Designing a minibinder against a rhodanese domain-containing protein

The target is a rhodanese domain-containing protein from Pezizomycotina.

Target sequence: MATEAATPAPAQETPWHEAFPAPKTKAAGISRSEVLGWLKDAPKKTAAVDFVLVDLRKADHEGGTISTSINLPAQSLYPSIATLYAIFKQAGVKKVIWYCGSSLGRGTRASGWFADYILEKEGEGAAGIQSLVLEGGIKGWVRAGEEYVSQVVGYEASAWKSTESA

Starting binder sequence: GKKKKSKKEEKEEAYKMLREHLKEAKEFFKKAAEKGLDSPESRARPLAAFIESTRRFMEKHRKAMSQ

Here is the predicted structure of the unmutated complex.
């Protein structure tokens, strides 16, 4: 037990990220209420100009995805951080908002990797892209009420029951 | 060798193709920048195209990437 006390039951997808360094930065969180407000204003603004939502779940992302999201699975993300930075920088994106189920594992890593790259390329004080993690992830989103669920494309209620039944 | 691919190999190939898709999108933005990306409107169109093309890519490769 003592020699294996360092390997408790894995709570996250630890093996996939062992090939990559841990991020140095803990990106700031953004609340679901702030993001909801921006999505409701999207008809007045092009959402993709001011912010981009990135769903880090695998391509099967059961239960739907938050409106305007692009899906970029965390497992494939690290080698593409520089490429994504170049795309978003050139596009003038102000905020990149990363999320997964709860945003405690994949969301924290992806937002940190991106924030590390921003800092490395631009230094402190640059008026560039902000890397943010959506607090509570999509699990928190779908449990927050009907106004949040209405913003989920492909919403499937049955997909969210398993986390409550466990 | 044989042409049959395991589920793991299909997933790894799809992830590699996603990386190439992103590199191609980067080149697309470089070309758009040669025509000018000075306004939010001029940037919105290529960004929307990138998002839509990525959604189509992910839908096309969903099963392979979810293995």
């Amino acid at each position: 037990m003592a020699t294996e006390a360092a390997t408790p039951a894995p709570a996250q997808e630890t093996p996939w990220h062992e090939a990559f360094p841990a991020p140095k930065t803990k990106a700031a969180g953004i609340s679901r209420s702030e993001v909801l407000g921006w999505l409701k204003d999207a008809p007045k603004k092009t959402a993709a100009v001011d912010f981009v939502l990135v769903d880090l779940r695998k391509a099967d992302h059961e239960g739907g995805t938050i409106s305007t999201s692009i899906n970029l699975p965390a497992q494939s993300l690290y080698p593409s951080i520089a490429t994504l930075y170049a795309i978003f920088k050139q596009a003038g994106v102000k905020k990149v908002i990363w999320y997964c189920g709860s945003s405690l594992g994949r969301g924290t890593r992806a937002s940190g990797w991106f924030a590390d790259y921003i800092l490395e390329k631009e230094g402190e004080g640059a008026a560039g892209i902000q890397s943010l993690v959506l607090e509570g992830g999509i699990k928190g989103w779908v449990r927050a009420g009907e106004e949040y669920v209405s913003q989920v494309v492909g919403y499937e209620a049955s997909a969210w029951k398993s986390t409550e039944s466990a | 060798g044989k042409k049959k691919k395991s589920k793991k190999e299909e997933k790894e190939e799809a992830y590699k193709m996603l990386r190439e898709h992103l590199k191609e999108a980067k080149e697309f933005f470089k070309k758009a920048a040669e025509k000018g990306l000075d306004s939010p409107e001029s940037r919105a169109r290529p960004l929307a195209a990138f998002i839509e093309s990525t959604r189509r890519f992910m839908e096309k490769h969903r099963k392979a990437m979810s293995q």

All structures and binding outcomes here are computed, not measured in a laboratory.

Step 1. After L22W and K26W, the binder shows a large loss in predicted affinity relative to the starting design. Binder Trp22 keeps target Leu72 but trades Leu84 for Ser76 and Ser80, while Trp26 adds target Gln90. Elsewhere, binder Leu37, Leu47 and Phe50 lose target Gln90, Val93 and Phe88 respectively, suggesting that the bulky rings disturb the wider fit. The starting sequence remains the working design.

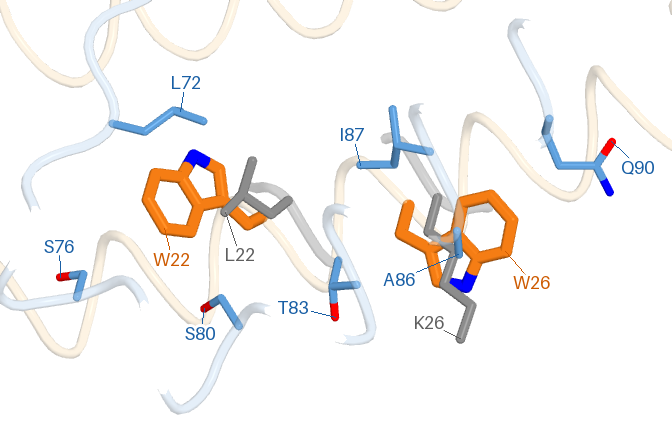
L22W and K26W near target Leu72, Ser76, Ser80 and Ile87, with old side chains gray, new ones orange and target residues blue. The close-ups each come from a single predicted structure, whose polar contacts are dashed; some don't hold up in repeat predictions, and the text doesn't count them.

Step 2. In the L18I and R62F variant, the binder's predicted hold on the target is far weaker. Binder Leu18 originally grazes target Leu72, Pro73 and Ser76, and Arg62 rests against target Ala59 and Asp60. The variant cannot be placed reliably, so no new contacts explain the loss. Both changes are dropped.

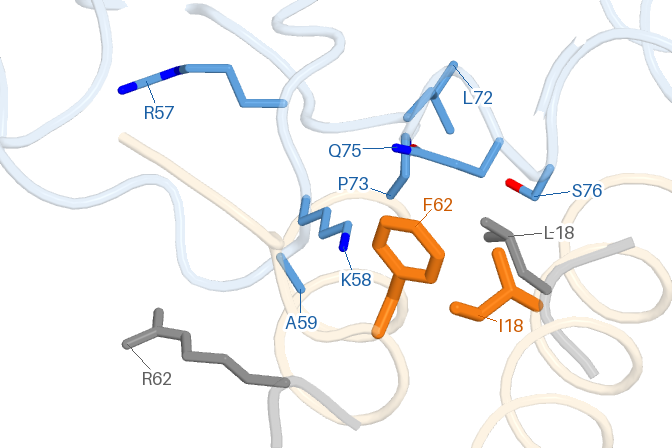
L18I and R62F overlaid on the working design's pose, near target Ala59, Leu72 and Pro73.

Step 3. In terms of predicted binding, L18F with K26F is a large setback, and neither is kept. Binder Phe18 settles against target Leu72 and Ser76, but Phe26 gives up the lysine's contact with target Thr83. Binder Leu47 and Phe50 again lose target Val93 and Phe88, so extra bulk on the first helix may unseat the second.

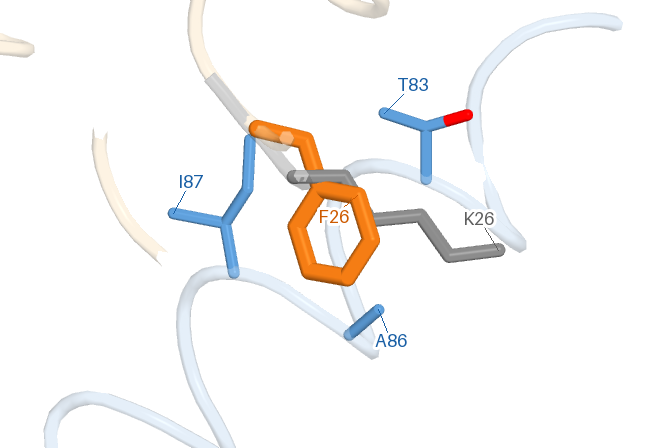
K26F beside target Thr83, Ala86 and Ile87.

Step 4. R19I and M58V are predicted to leave the binder gripping far less tightly. In the working design, Arg19 meets target Pro79, and Met58 lies against target Ala59, Asn71 and Pro73. Both replacements are shorter and beta-branched, a shape helices tend to disfavor, but without a dependable model of the complex the cause stays open. Neither is kept.

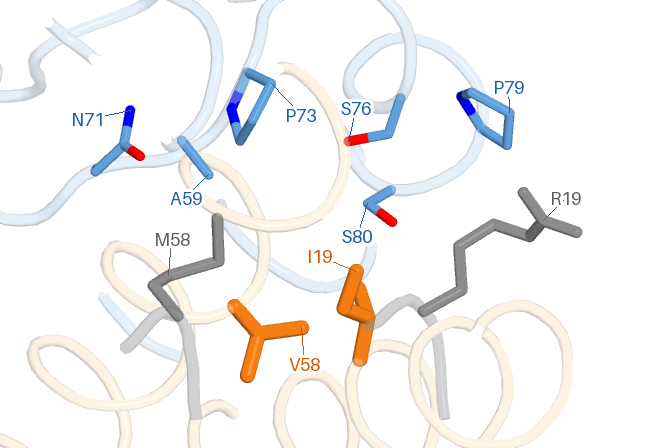
R19I and M58V overlaid on the working design's pose, near target Asn71, Pro73 and Pro79.

Step 5. After L37F and A44L, computed affinity falls below that of the working design. Binder Leu44 rests on target Val49, which alanine only brushes. However, Phe37, in the binder's loop, keeps little of leucine's contact with target Gln90, and binder Met65 loses target Ala59. These losses may outweigh the added hydrophobic contact, and the pair is discarded.

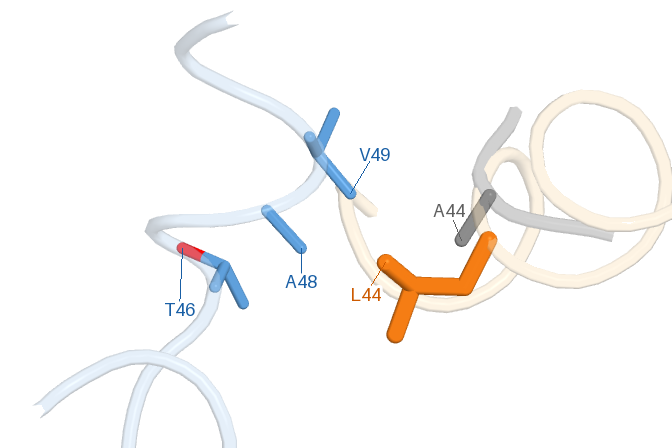
A44L beside target Thr46, Ala48 and Val49.

Step 6. In the K11R and M58N variant, the modelled hold is stronger. Binder Lys11 sits near the like-charged target Lys58, whereas Arg11 forms a salt bridge with target Glu13. Binder Asn58 exchanges methionine's packing for hydrogen bonds to the backbone and side chain of target Asn71, a plausible match for an amide that both donates and accepts. The backbone of binder Gln67 also bonds to target Lys58. Either change could account for the gain, and both enter the working design.

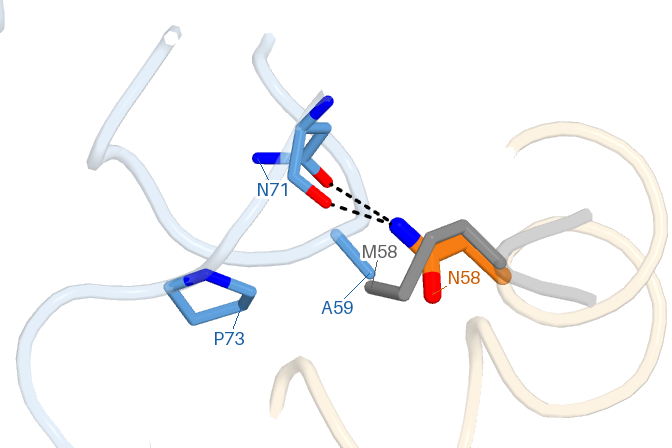
M58N beside target Ala59, Asn71 and Pro73.

Step 7. For predicted binding, K16R with S66N is neither a gain nor a loss. Binder position 16 makes no lasting contact either way. Binder Asn66 keeps serine's hydrogen bond to the target backbone at Asp60 and adds one at Ala59, but binder Gln67 loses its bond, perhaps cancelling the benefit. The working design stands.

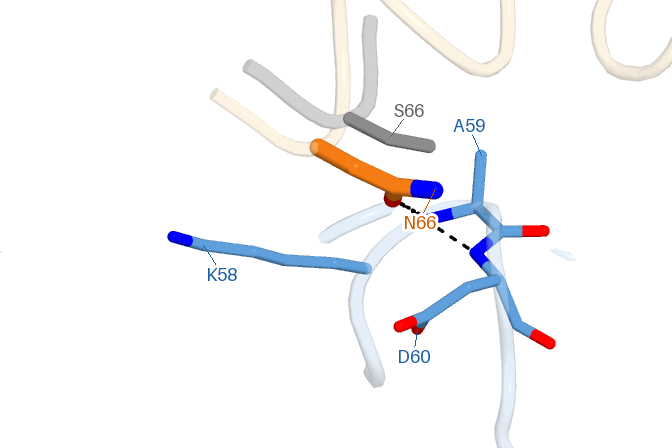
S66N beside target Lys58, Ala59 and Asp60.

Step 8. R11H and K26D are expected to leave the binder holding less tightly. Binder His11 loses the salt bridge to target Glu13, and the short Asp26 retains target Thr83 and Ile87 but not Ala86. A carboxylate may suit this largely nonpolar patch less than lysine's long hydrocarbon stem, though either change could be responsible. Both are dropped.

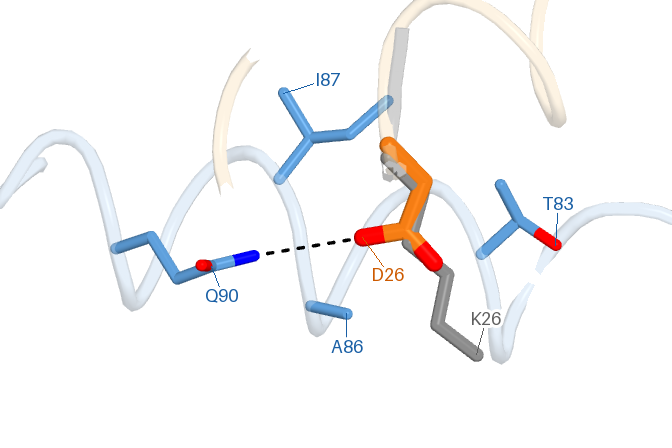
K26D beside target Thr83, Ala86, Ile87 and Gln90.

Step 9. After A25W and P46L, the binder gains predicted affinity over the working design. The contacts do not explain why: binder position 25 still only skims target Ile87, position 46 still has no stable partner, and Arg11 loses its salt bridge. Replacing proline may steady the second helix, but that change is not tested alone. Both are carried forward.

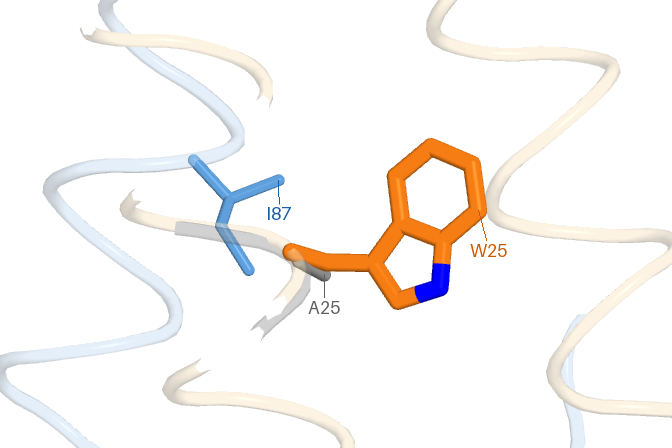
A25W beside target Ile87.

Step 10. In the L22Y and R62V variant, the predicted hold is essentially unchanged. Binder Tyr22 keeps target Leu72 and Leu84 and adds Ser80, while Val62 covers target Ala59 and Asp60 as arginine does. A positive charge therefore seems dispensable at binder position 62. Neither change is adopted.

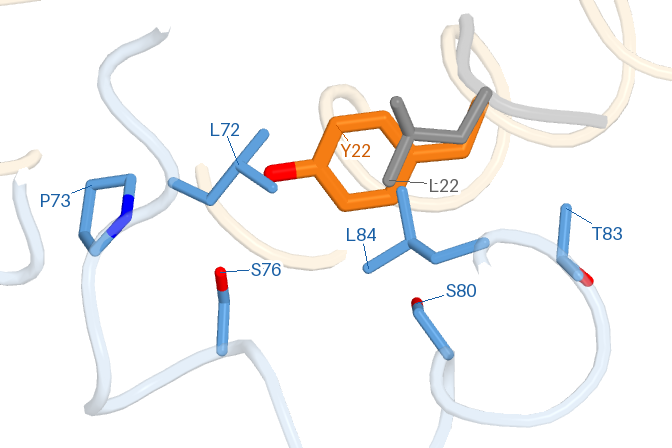
L22Y among target Leu72, Ser80 and Leu84.

Step 11. In terms of computed binding, L22A with I51M is about level with the working design, which is retained. Binder Ala22 gives up target Leu72 and Leu84 and only brushes Thr83 and Ile87, while Met51 preserves packing against target Ile70. Binder Arg11 regains its salt bridge and Arg43 bonds to the backbone of target Gln90, possibly compensating.

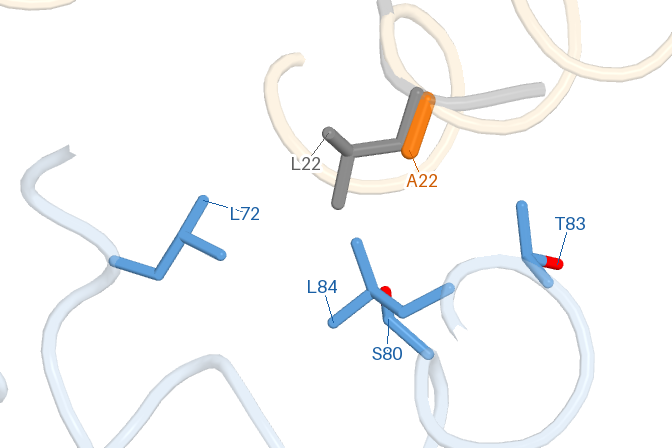
L22A among target Leu72, Thr83 and Leu84.

Step 12. K23R and F29M are predicted to leave binding about as tight. Binder position 23 grazes target Thr83 with either residue. Binder Met29 keeps target Ile87 but loses the ring's contacts with Gln90 and Ala91, suggesting that those two contribute little. The pair is set aside.

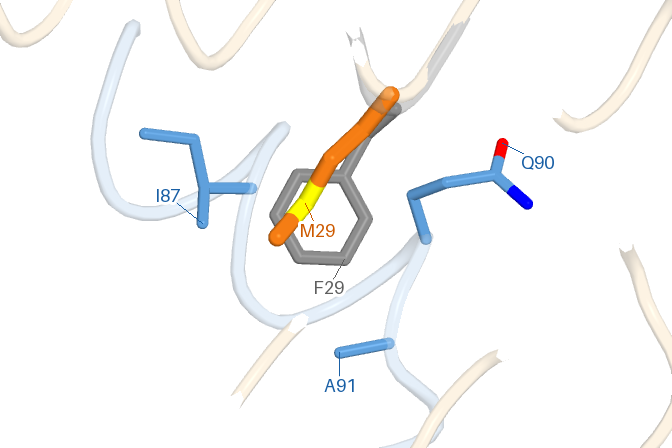
F29M beside target Ile87, Gln90 and Ala91.

Step 13. After R19Q and K23E, predicted affinity roughly matches that of the working design. Binder Gln19 loses most of arginine's contact with target Pro79, while Glu23 gains packing and a hydrogen bond with target Thr83. The salt bridge from binder Arg11 also returns. These effects may balance, and neither change is kept.

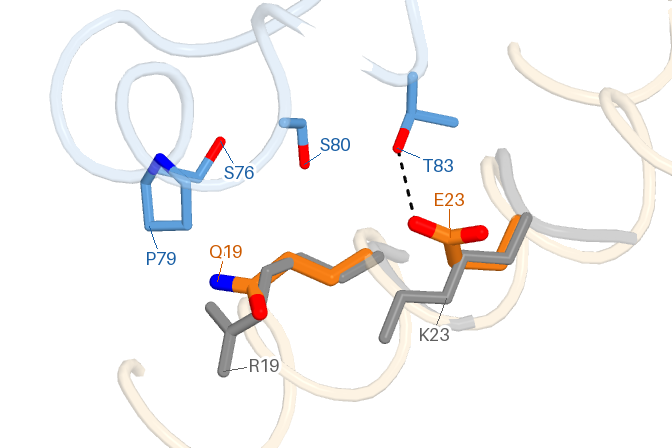
R19Q and K23E near target Pro79, Ser80 and Thr83.

Step 14. In the E20A and L37D variant, the computed hold is much the same. Neither binder position has a lasting target contact in the working design or the variant, which may be why removing one negative charge and adding another matters little. The working design stays.

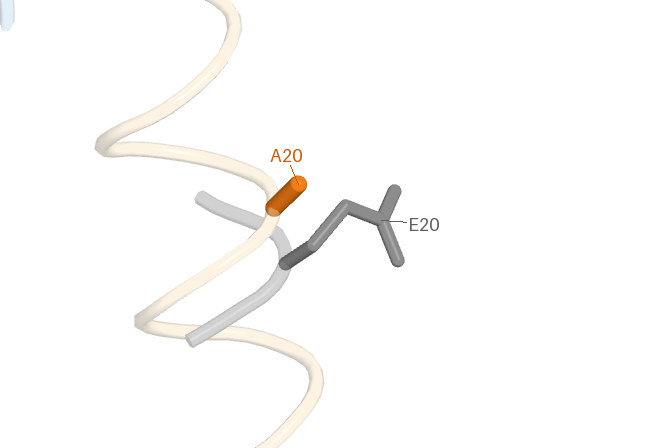
E20A, with no target residue near enough to show.

Step 15. For modelled binding, K26P with F29L brings no clear gain or loss, and neither is adopted. Binder Pro26 touches target Thr83, Ala86 and Ile87 just as lysine does, suggesting that nonpolar contact matters more here than positive charge. Binder Leu29 keeps target Ile87 and Gln90 but loses Ala91.

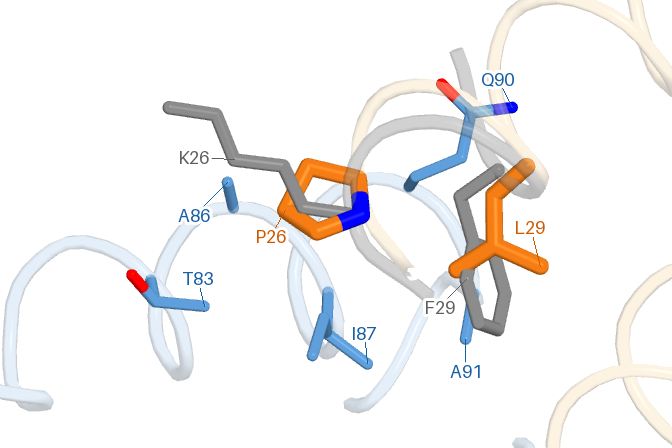
K26P and F29L along target Thr83, Ala86, Ile87 and Gln90.

Step 16. R43K and R62K are expected to leave the binder attached about as tightly. Binder Lys43 still meets target Ala91, and Lys62 still meets target Ala59 and Asp60. Both changes preserve a long, positive side chain, which fits the even result. Neither is carried forward.

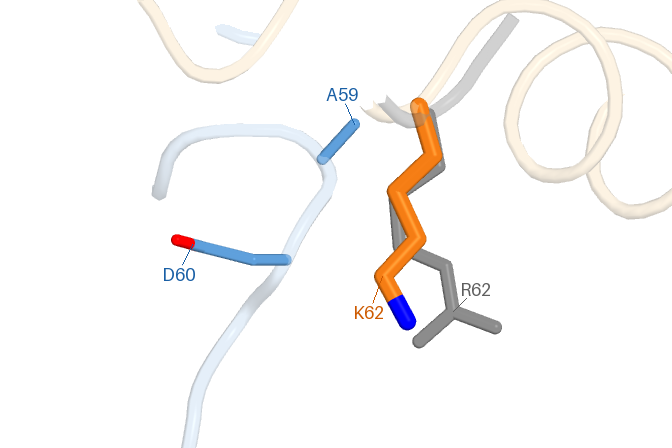
R62K beside target Ala59 and Asp60.

Step 17. After L22V and Q67R, the binder shows parity in predicted affinity with the working design. Binder Val22 keeps target Leu84 and trades Leu72 for Thr83. The binder's terminal Arg67 bonds to target Lys58, which glutamine scarcely reaches, but does so through its backbone rather than its new side chain. The pair is set aside.

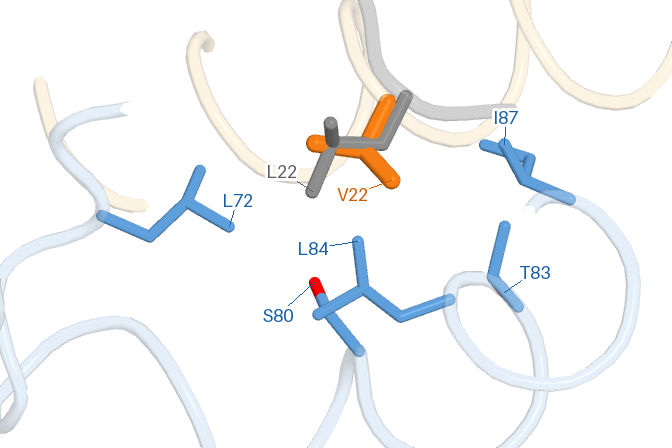
L22V among target Leu72, Thr83 and Leu84.

Step 18. In the S66N and Q67N variant, the predicted hold is about the same. Binder Asn66 again adds a hydrogen bond to the backbone of target Ala59, and the backbone of Asn67 bonds to target Lys58. At a chain end, such bonds may merely replace bonds to water. Neither change is kept.

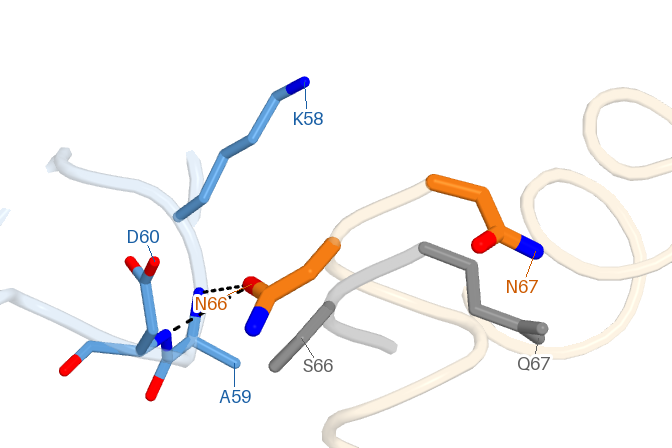
S66N and Q67N beside target Lys58, Ala59 and Asp60.

The best design overall comes from step 9. It carries K11R, A25W, P46L and M58N, has a confidently modelled interface, and is predicted to bind far better than the starting design.

Final binder sequence: GKKKKSKKEEREEAYKMLREHLKEWKEFFKKAAEKGLDSPESRARLLAAFIESTRRFNEKHRKAMSQ

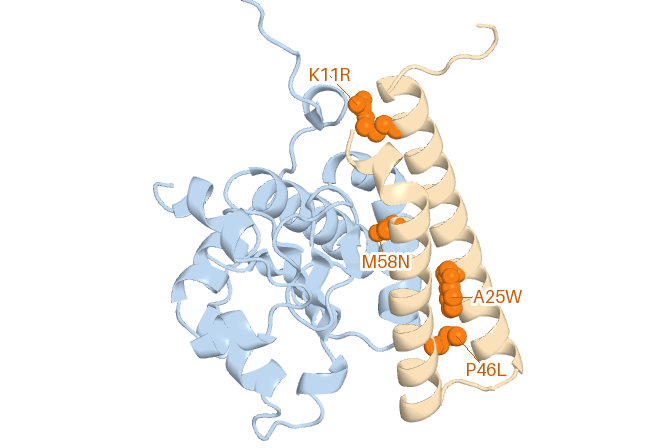
The final complex, with the target pale blue, the binder pale orange and the changed side chains as orange spheres.

The predictions favor a binder that covers the target's hydrophobic surface without crowding it. On the first helix, binder Leu22, the stem of Lys26 and Phe29 cover target Leu72, Leu84, Ala86 and Ile87, with smaller nonpolar residues tolerated at all three positions. On the second, binder Leu47, Phe50 and Ile51 supply hydrophobic side chains for target Ile70, Ile87, Phe88 and Val93, although positions 47 and 50 are never varied.

At the polar edge, the predictions favor binder Asn58 bonding to target Asn71, introduced together with Arg11. Binder position 62 accepts arginine, lysine or valine against target Ala59 and Asp60, and position 66 accepts serine or asparagine as a hydrogen-bond donor. Binder Trp25 and Leu46 are favored as a pair despite little direct contact.

The predictions disfavor variants with large aromatics or aspartate at binder position 26, isoleucine or phenylalanine at 18, Ile19 with Val58, or Phe37 with Leu44. Each of these warnings comes from paired changes, so none fixes the blame on a single residue.